Client: The target is a CRM domain-containing protein from Bacillales: MLTGPQKRFLRKEAHGLQPIFQVGKGGVNPNMVSQISDALLARELLKVSVLQNCEVPKEEVAEMLSERTGSELVQLIGRTIILYKESHKNKQIELP

The starting antibody Fv, with heavy (H:) and light (L:) chains each numbered sequentially, is: VH: QVQLQESGPGLVKPSQTLSLTCSFSGFSSPSDRLGFGWIRQPSGKGLEWLAYISSSGNTFYNPSLKSRLTISKDTSKNQVSLKITSVTAADTAVYFCARLLKLIFDYWGQGTLVTVSS VL: DIQMTQSTSSLSASVGDRVTITCRASQRIDSYLAWYQQKPGKAVKLLIYYANKLQSGVPSRFSGSGSGTDYTLTISSLQQEDFATYFCQQDSRLPFTFGQGTKLEIK

This is the structural model for those sequences.
Amino acid sequence: MLTGPQKRFLRKEAHGLQPIFQVGKGGVNPNMVSQISDALLARELLKVSVLQNCEVPKEEVAEMLSERTGSELVQLIGRTIILYKESHKNKQIELP
Amino acid sequence: QVQLQESGPGLVKPSQTLSLTCSFSGFSSPSDRLGFGWIRQPSGKGLEWLAYISSSGNTFYNPSLKSRLTISKDTSKNQVSLKITSVTAADTAVYFCARLLKLIFDYWGQGTLVTVSS
Amino acid sequence: DIQMTQSTSSLSASVGDRVTITCRASQRIDSYLAWYQQKPGKAVKLLIYYANKLQSGVPSRFSGSGSGTDYTLTISSLQQEDFATYFCQQDSRLPFTFGQGTKLEIK
């Protein structure tokens, strides 16, 4: 579980990143989880957007993605979800 | 070896608060990174999900009972608790705790019977 | 809420039989479905997750299939220890919901 300082650091690191995944009408599915897991392994930190037509509440989407990928929910702001997962294979981010 | 064990009062009077505790052990992950849920089964009936607490500590409740439920985790004691306020006979059931991993209930306790009766 | 329906409440079979148990969701759950085994006085046991993934330690005679709204659990050659009640559960959306159960009995 991330500490407050670690979350603040990751929010700063995420500034300027563009969402690379969108969650649409059907919500979260296993293929999407697999793709996000692979992206976290490569990048450690990424953004996911929840489209306006998504039938699942954005808070539930954020929790489902965090739990199913084994990542930390850094922030949900507006309809943008920020996820972090340390990658031992491709470590790029040193947490404070 | 992985174990979950529910503990409860057995008998509760109507309008009281039902308090349940689940003690867990044998998981390889640190207890502050474990998720858990509570499921109940009235006699001769199906299973009903009540609540879960996520690995990050977020709580989620079945809307049908949401104002009456509180789930919490005490990592220092390796325990998860559930409280149900204002119980009625409809709350008579076997109560299970289970580990939640990637939103899957992969290990369950044996359950504890709670009877709500005057 | 997503309603999960197991249309058969009780099923009689013999050791060695191939058994199928069905589960239908009231809306698409996209393979976010688990199967559980329940025996009296014992902890509920996870058999299948994500519709078709076999849980560690579960015999390979158990398998799951389906997509969208319609799912099945198959036991390819029934053993004496398989007489139990079987539940499906969706984890696509909150609240998590279970089928009513199918009791598998000795013929």

Consultant: All structures and binding effects discussed here are computed, not measured.

Client: What happens with R to I at position H:33 and L to D at H:103?

Consultant: Predicted binding is far weaker. H:R33 only grazes the target's M1, but H:L103 in CDR-H3 rests against M64, E67 and R68 (target residues carry no prefix). The variant cannot be placed reliably, though swapping leucine for an acid beside E67 is a plausible cost.

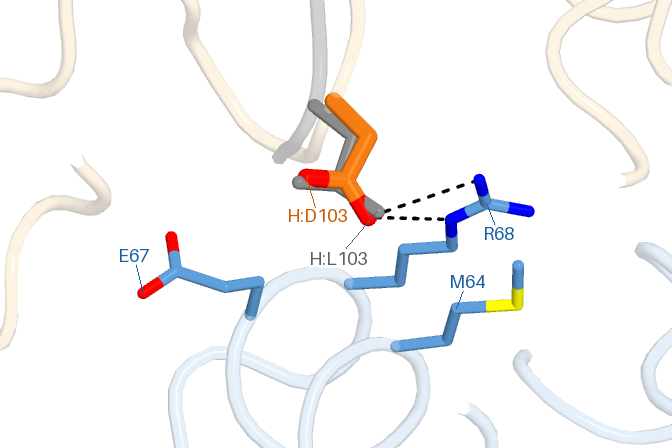
L to D at H:103 near M64, E67 and R68, with the old side chain gray, the new orange and target residues blue. Dashes in these pictures mark polar contacts in a single prediction; the text goes by what most predictions agree on, which may be fewer bonds.

Client: And S to Y at H:54 with F to N at H:60?

Consultant: This is expected to be a much weaker binder. In CDR-H2, H:S54 skims E63 and E67, while H:F60 lies against E63. No dependable pose emerges, so crowding by tyrosine and loss of the phenyl ring are only possibilities.

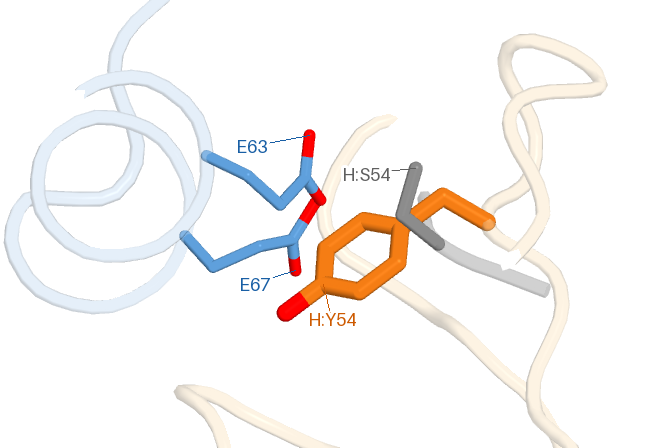
S to Y at H:54, overlaid on the baseline pose beside E63 and E67.

Client: What about S to H at H:56 alone?

Consultant: It is predicted to be severely damaging. The serine lightly touches M1 and E67. Histidine may fit poorly there, but its placement is uncertain.

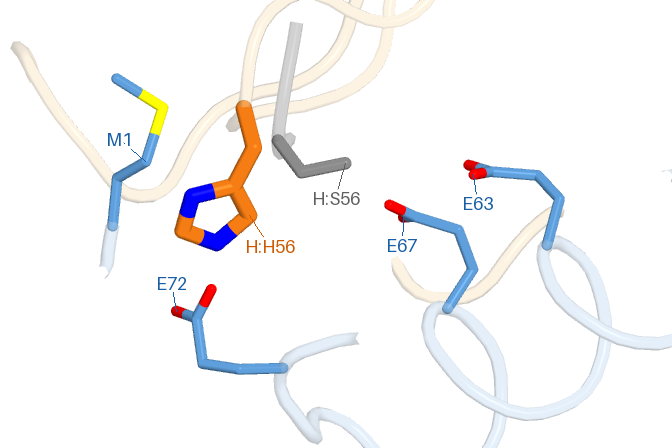
S to H at H:56, overlaid on the baseline pose near M1, E63, E67 and E72.

Client: And S to T at H:56?

Consultant: Predicted affinity is far lower, again without a trustworthy pose. Threonine adds just a methyl group, and serine's faint contacts don't explain so large an effect.

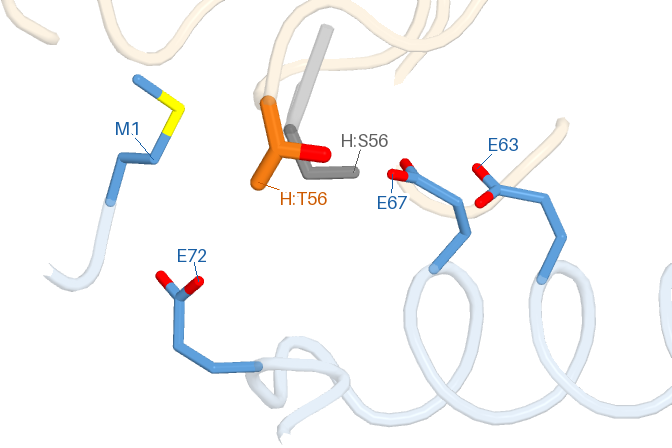
S to T at H:56, overlaid on the baseline pose near M1 and E67.

Client: The next step pairs R to V at H:33 with D to V at L:91.

Consultant: The pair is predicted to be tolerated, leaving the baseline unchanged. H:V33 gives up a marginal contact with M1. In CDR-L3, L:91 still hydrogen-bonds to R68 through its backbone, which requires no acidic side chain.

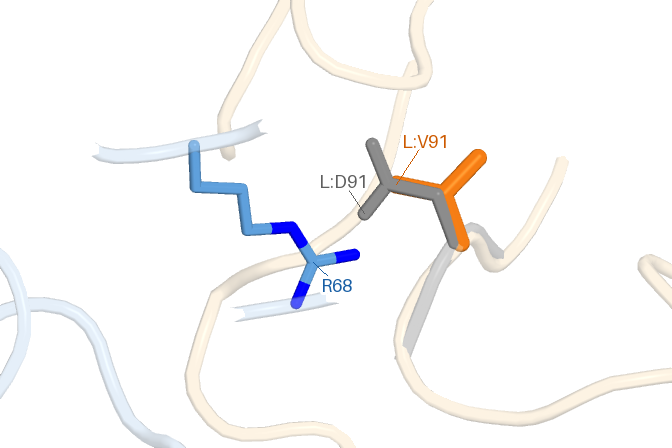
D to V at L:91 beside R68.

Client: How about K to Q at H:102 with L to D at H:103?

Consultant: Predicted binding is weaker. H:Q102 settles against R68, which the lysine only grazes. H:D103 forms a salt bridge with R68 but loses leucine's contact with M64 and sits near E63 and E67. Repulsion and lost packing probably outweigh the bridge.

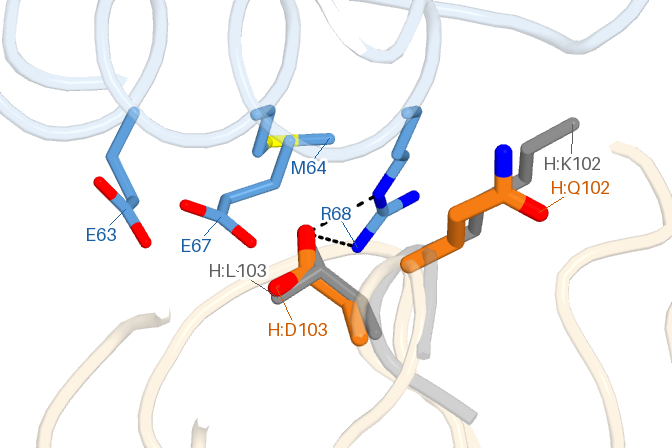
K to Q at H:102 and L to D at H:103, with E63, M64, E67 and R68.

Client: And S to Q at H:56 with S to D at L:92?

Consultant: This step is predicted to be advantageous and becomes the baseline. H:Q56 hydrogen-bonds to S66 and the backbone of strand residues S71 and L73, while L:92 stays peripheral near M64 and R68. Glutamine's long, flexible reach is the likelier explanation, though neither mutation is isolated.

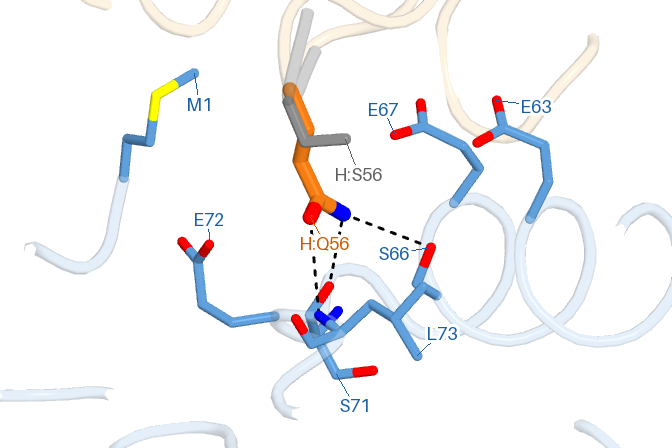
S to Q at H:56, with S66, S71 and L73.

Client: What of F to Y at H:60 with Y to F at L:32?

Consultant: Predicted affinity is about level, so the baseline stands. H:Y60 adds a hydrogen bond to E63. In CDR-L1, L:F32 loses those to R68 and the N29 backbone but gains packing with V28 and V33. These changes may cancel.

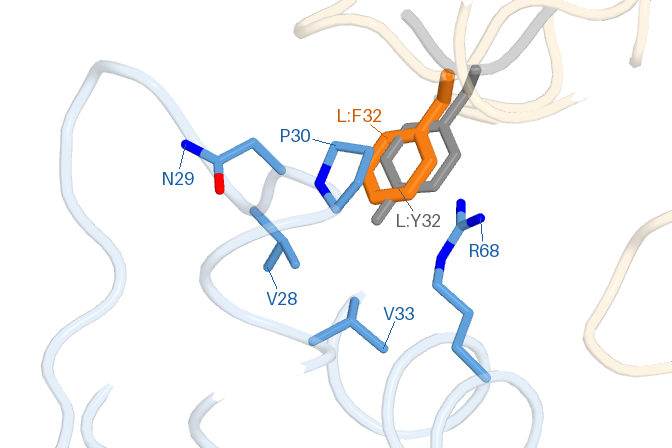
Y to F at L:32, with V28, N29, P30, V33 and R68.

Client: And R to Y at L:93 with L to T at L:94?

Consultant: By the model, this variant is much less likely to bind. L:Y93 meets V56 and M64 more closely than arginine does, and L:T94 adds a hydrogen bond to E60. However, leucine's nonpolar contact with M64 and the H:Y52 bond to E63 disappear, which may matter more.

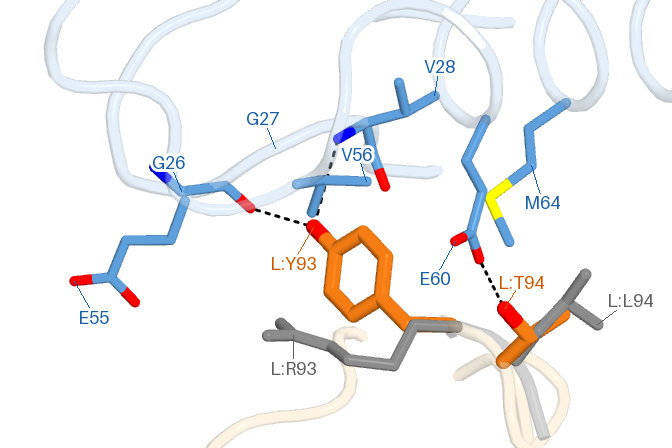
R to Y at L:93 and L to T at L:94, with V56, E60 and M64.

Client: Next is S to K at H:54 with K to Y at H:102.

Consultant: Predicted binding is far weaker. H:K54 forms salt bridges with E63 and E67, while H:102 trades R68 for G70. Meanwhile H:R33 loses its bridge to E72, H:S55 its bond to E67 and H:Q56 its bond to L73, suggesting that lysine unsettles its neighbours.

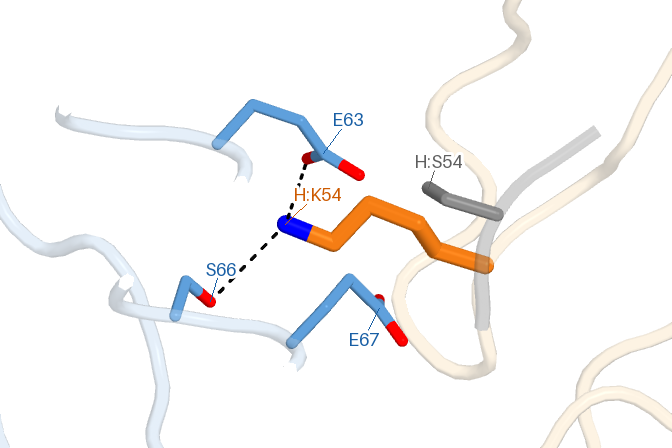
S to K at H:54, with E63, S66 and E67.

Client: What if S to K at H:54 comes with Q to T at H:56?

Consultant: That is predicted to be very damaging. Lysine's bridges return, as do the losses at H:R33 and H:S55. H:T56 merely leans on M1, apparently too short to reach the strand.

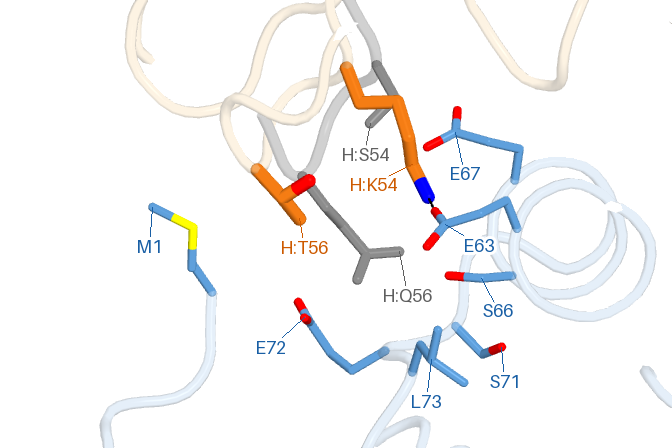
S to K at H:54 and Q to T at H:56, with M1, E63, E67, S71 and L73.

Client: And S to K at H:54 with S to N at H:55?

Consultant: Predicted affinity is much lower. H:N55 drops serine's bond to E67, and H:Q56 lets go of S66, S71 and L73. Every lysine variant gains salt bridges while losing nearby hydrogen bonds, although none tests lysine alone.

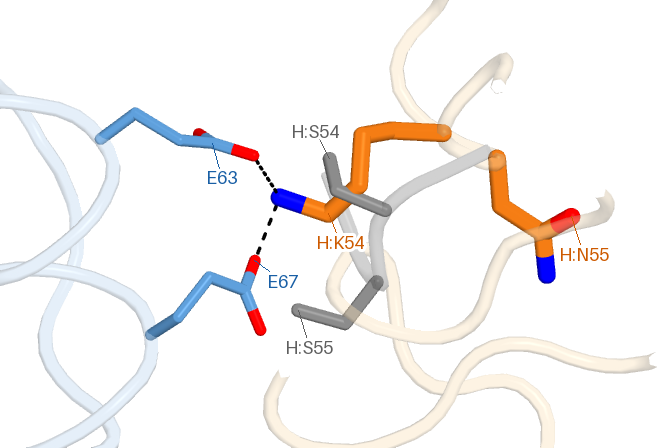
S to K at H:54 and S to N at H:55, with E63 and E67.

Client: How does L to K at L:94 fare?

Consultant: The mutation is predicted to be tolerated, without replacing the baseline. The backbone bond to E60 persists, and a salt bridge to E63 may compensate for lost packing against E60 and M64.

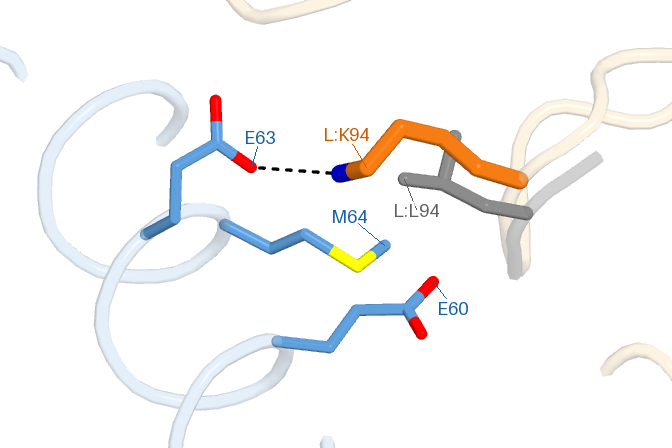
L to K at L:94, with E60, E63 and M64.

Client: And D to L at L:92 with R to N at L:93?

Consultant: This is expected to be a weaker binder. Both positions only brush the target before and after, so their contacts explain little. The cost may be indirect, since H:S54, H:K102 and L:D30 lose packing.

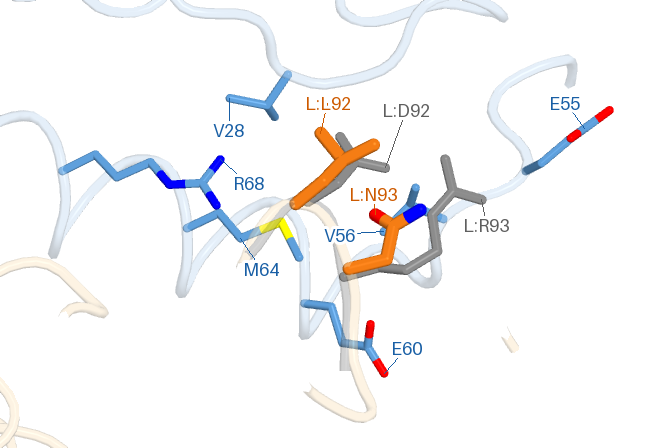
D to L at L:92 and R to N at L:93, with V28, V56, M64 and R68.

Client: What about Q to Y at H:56 with F to H at H:60?

Consultant: Predicted binding is much weaker. H:Y56 bonds to the G70 and S71 backbone but misses S66 and L73. Histidine at H:60 scarcely reaches E63, and H:Y52 loses its bond there, so a looser hold on E63 may contribute.

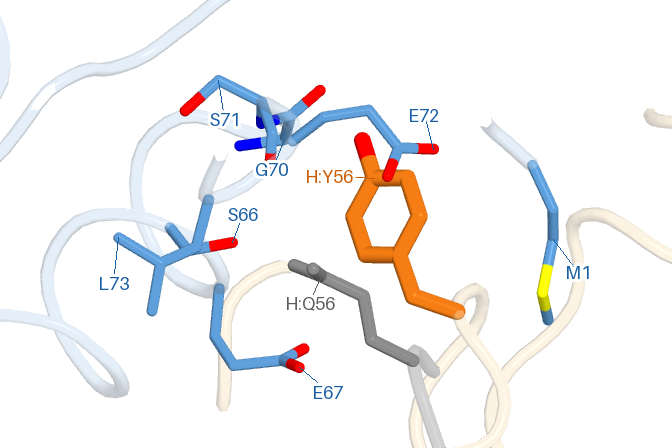
Q to Y at H:56, with S66, G70, S71, E72 and L73.

Client: And F to W at H:60 alone?

Consultant: Predicted affinity is higher, and this becomes the baseline. Where phenylalanine meets only E63, tryptophan spreads across E59, E60 and E63 on the helix and hydrogen-bonds to E63. Its broad ring and NH donor appear to suit both the carbon stems and the acidic tips of glutamates.

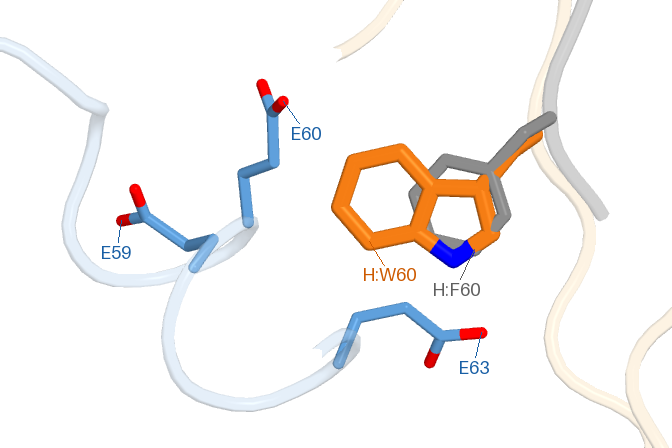
F to W at H:60, with E59, E60 and E63.

Client: What comes of D to F at L:91 with D to S at L:92?

Consultant: Predicted binding is stronger, so both mutations join the baseline. L:F91 forfeits a salt bridge to R68 but keeps the backbone bond, and L:S92 adds another. L:R93 now packs against V56 and bridges to E60. Shedding acids near an acidic surface may help the loop settle, but the credit cannot be divided.

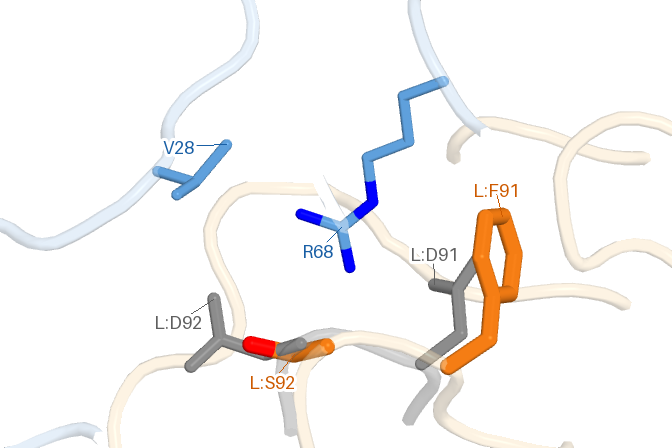
D to F at L:91 and D to S at L:92, with V28 and R68.

Client: And Q to R at H:56 with W to Y at H:60?

Consultant: The model makes this variant less likely to bind. H:R56 gains a bridge to E67 and a bond to S66 but loses L73. H:Y60 covers only E63, without tryptophan's hydrogen bond, and H:N58 loses its own bond there. The added charge apparently cannot repay those losses.

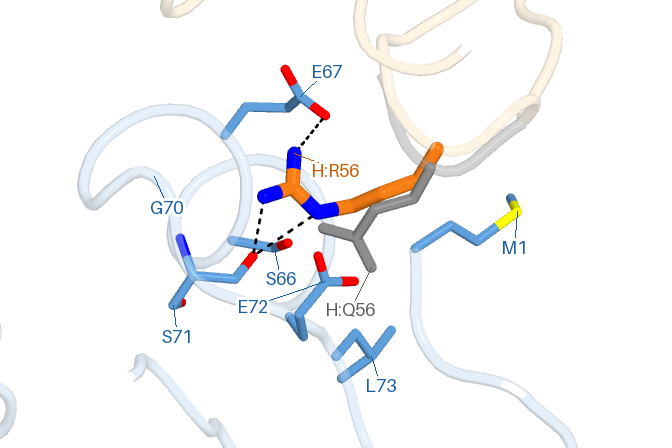
Q to R at H:56, with S66, E67, S71 and L73.

Client: Which design is best overall?

Consultant: The one carrying S to Q at H:56, F to W at H:60 and D to F at L:91, with L:92 back at serine. Its predicted binding is far stronger than the starting design's, and its interface is confidently modelled: VH: QVQLQESGPGLVKPSQTLSLTCSFSGFSSPSDRLGFGWIRQPSGKGLEWLAYISSQGNTWYNPSLKSRLTISKDTSKNQVSLKITSVTAADTAVYFCARLLKLIFDYWGQGTLVTVSS VL: DIQMTQSTSSLSASVGDRVTITCRASQRIDSYLAWYQQKPGKAVKLLIYYANKLQSGVPSRFSGSGSGTDYTLTISSLQQEDFATYFCQQFSRLPFTFGQGTKLEIK

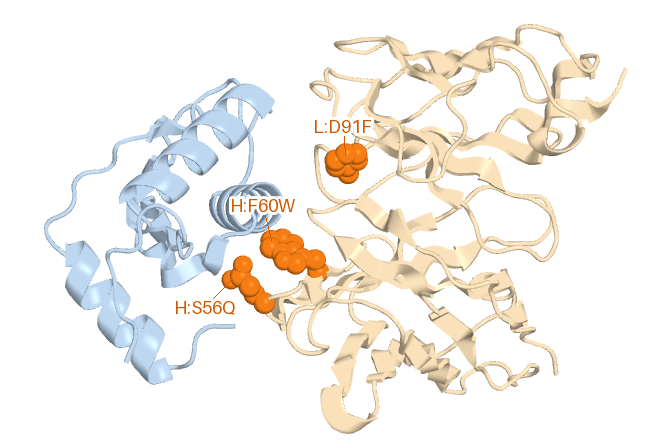
The final complex, with the target pale blue, the binder pale orange and side chains differing from the start as orange spheres.

Client: What does this target want from a binder?

Consultant: Along its acidic helix, the predictions favor mostly neutral hydrogen-bond donors and broad packing: H:W60, H:Y52 and H:N58 around E63, small H:S55 at E67, and nonpolar H:L103 against M64. They also favor a long, neutral amide at H:56 to reach the strand backbone.

In the modelled light chain, R68 is held by aromatic L:Y32 and the backbones of L:F91 and L:S92, so no acid seems necessary there. L:R93 and the L:94 backbone secure E60, with either leucine or lysine acceptable at L:94.

The predictions disfavor histidine or threonine at H:56 and, judging from paired mutations, an acid at H:103, large residues at H:54 and smaller polar ones at H:60. Above all, they discourage gaining a salt bridge at the expense of the surrounding hydrogen bonds and packing.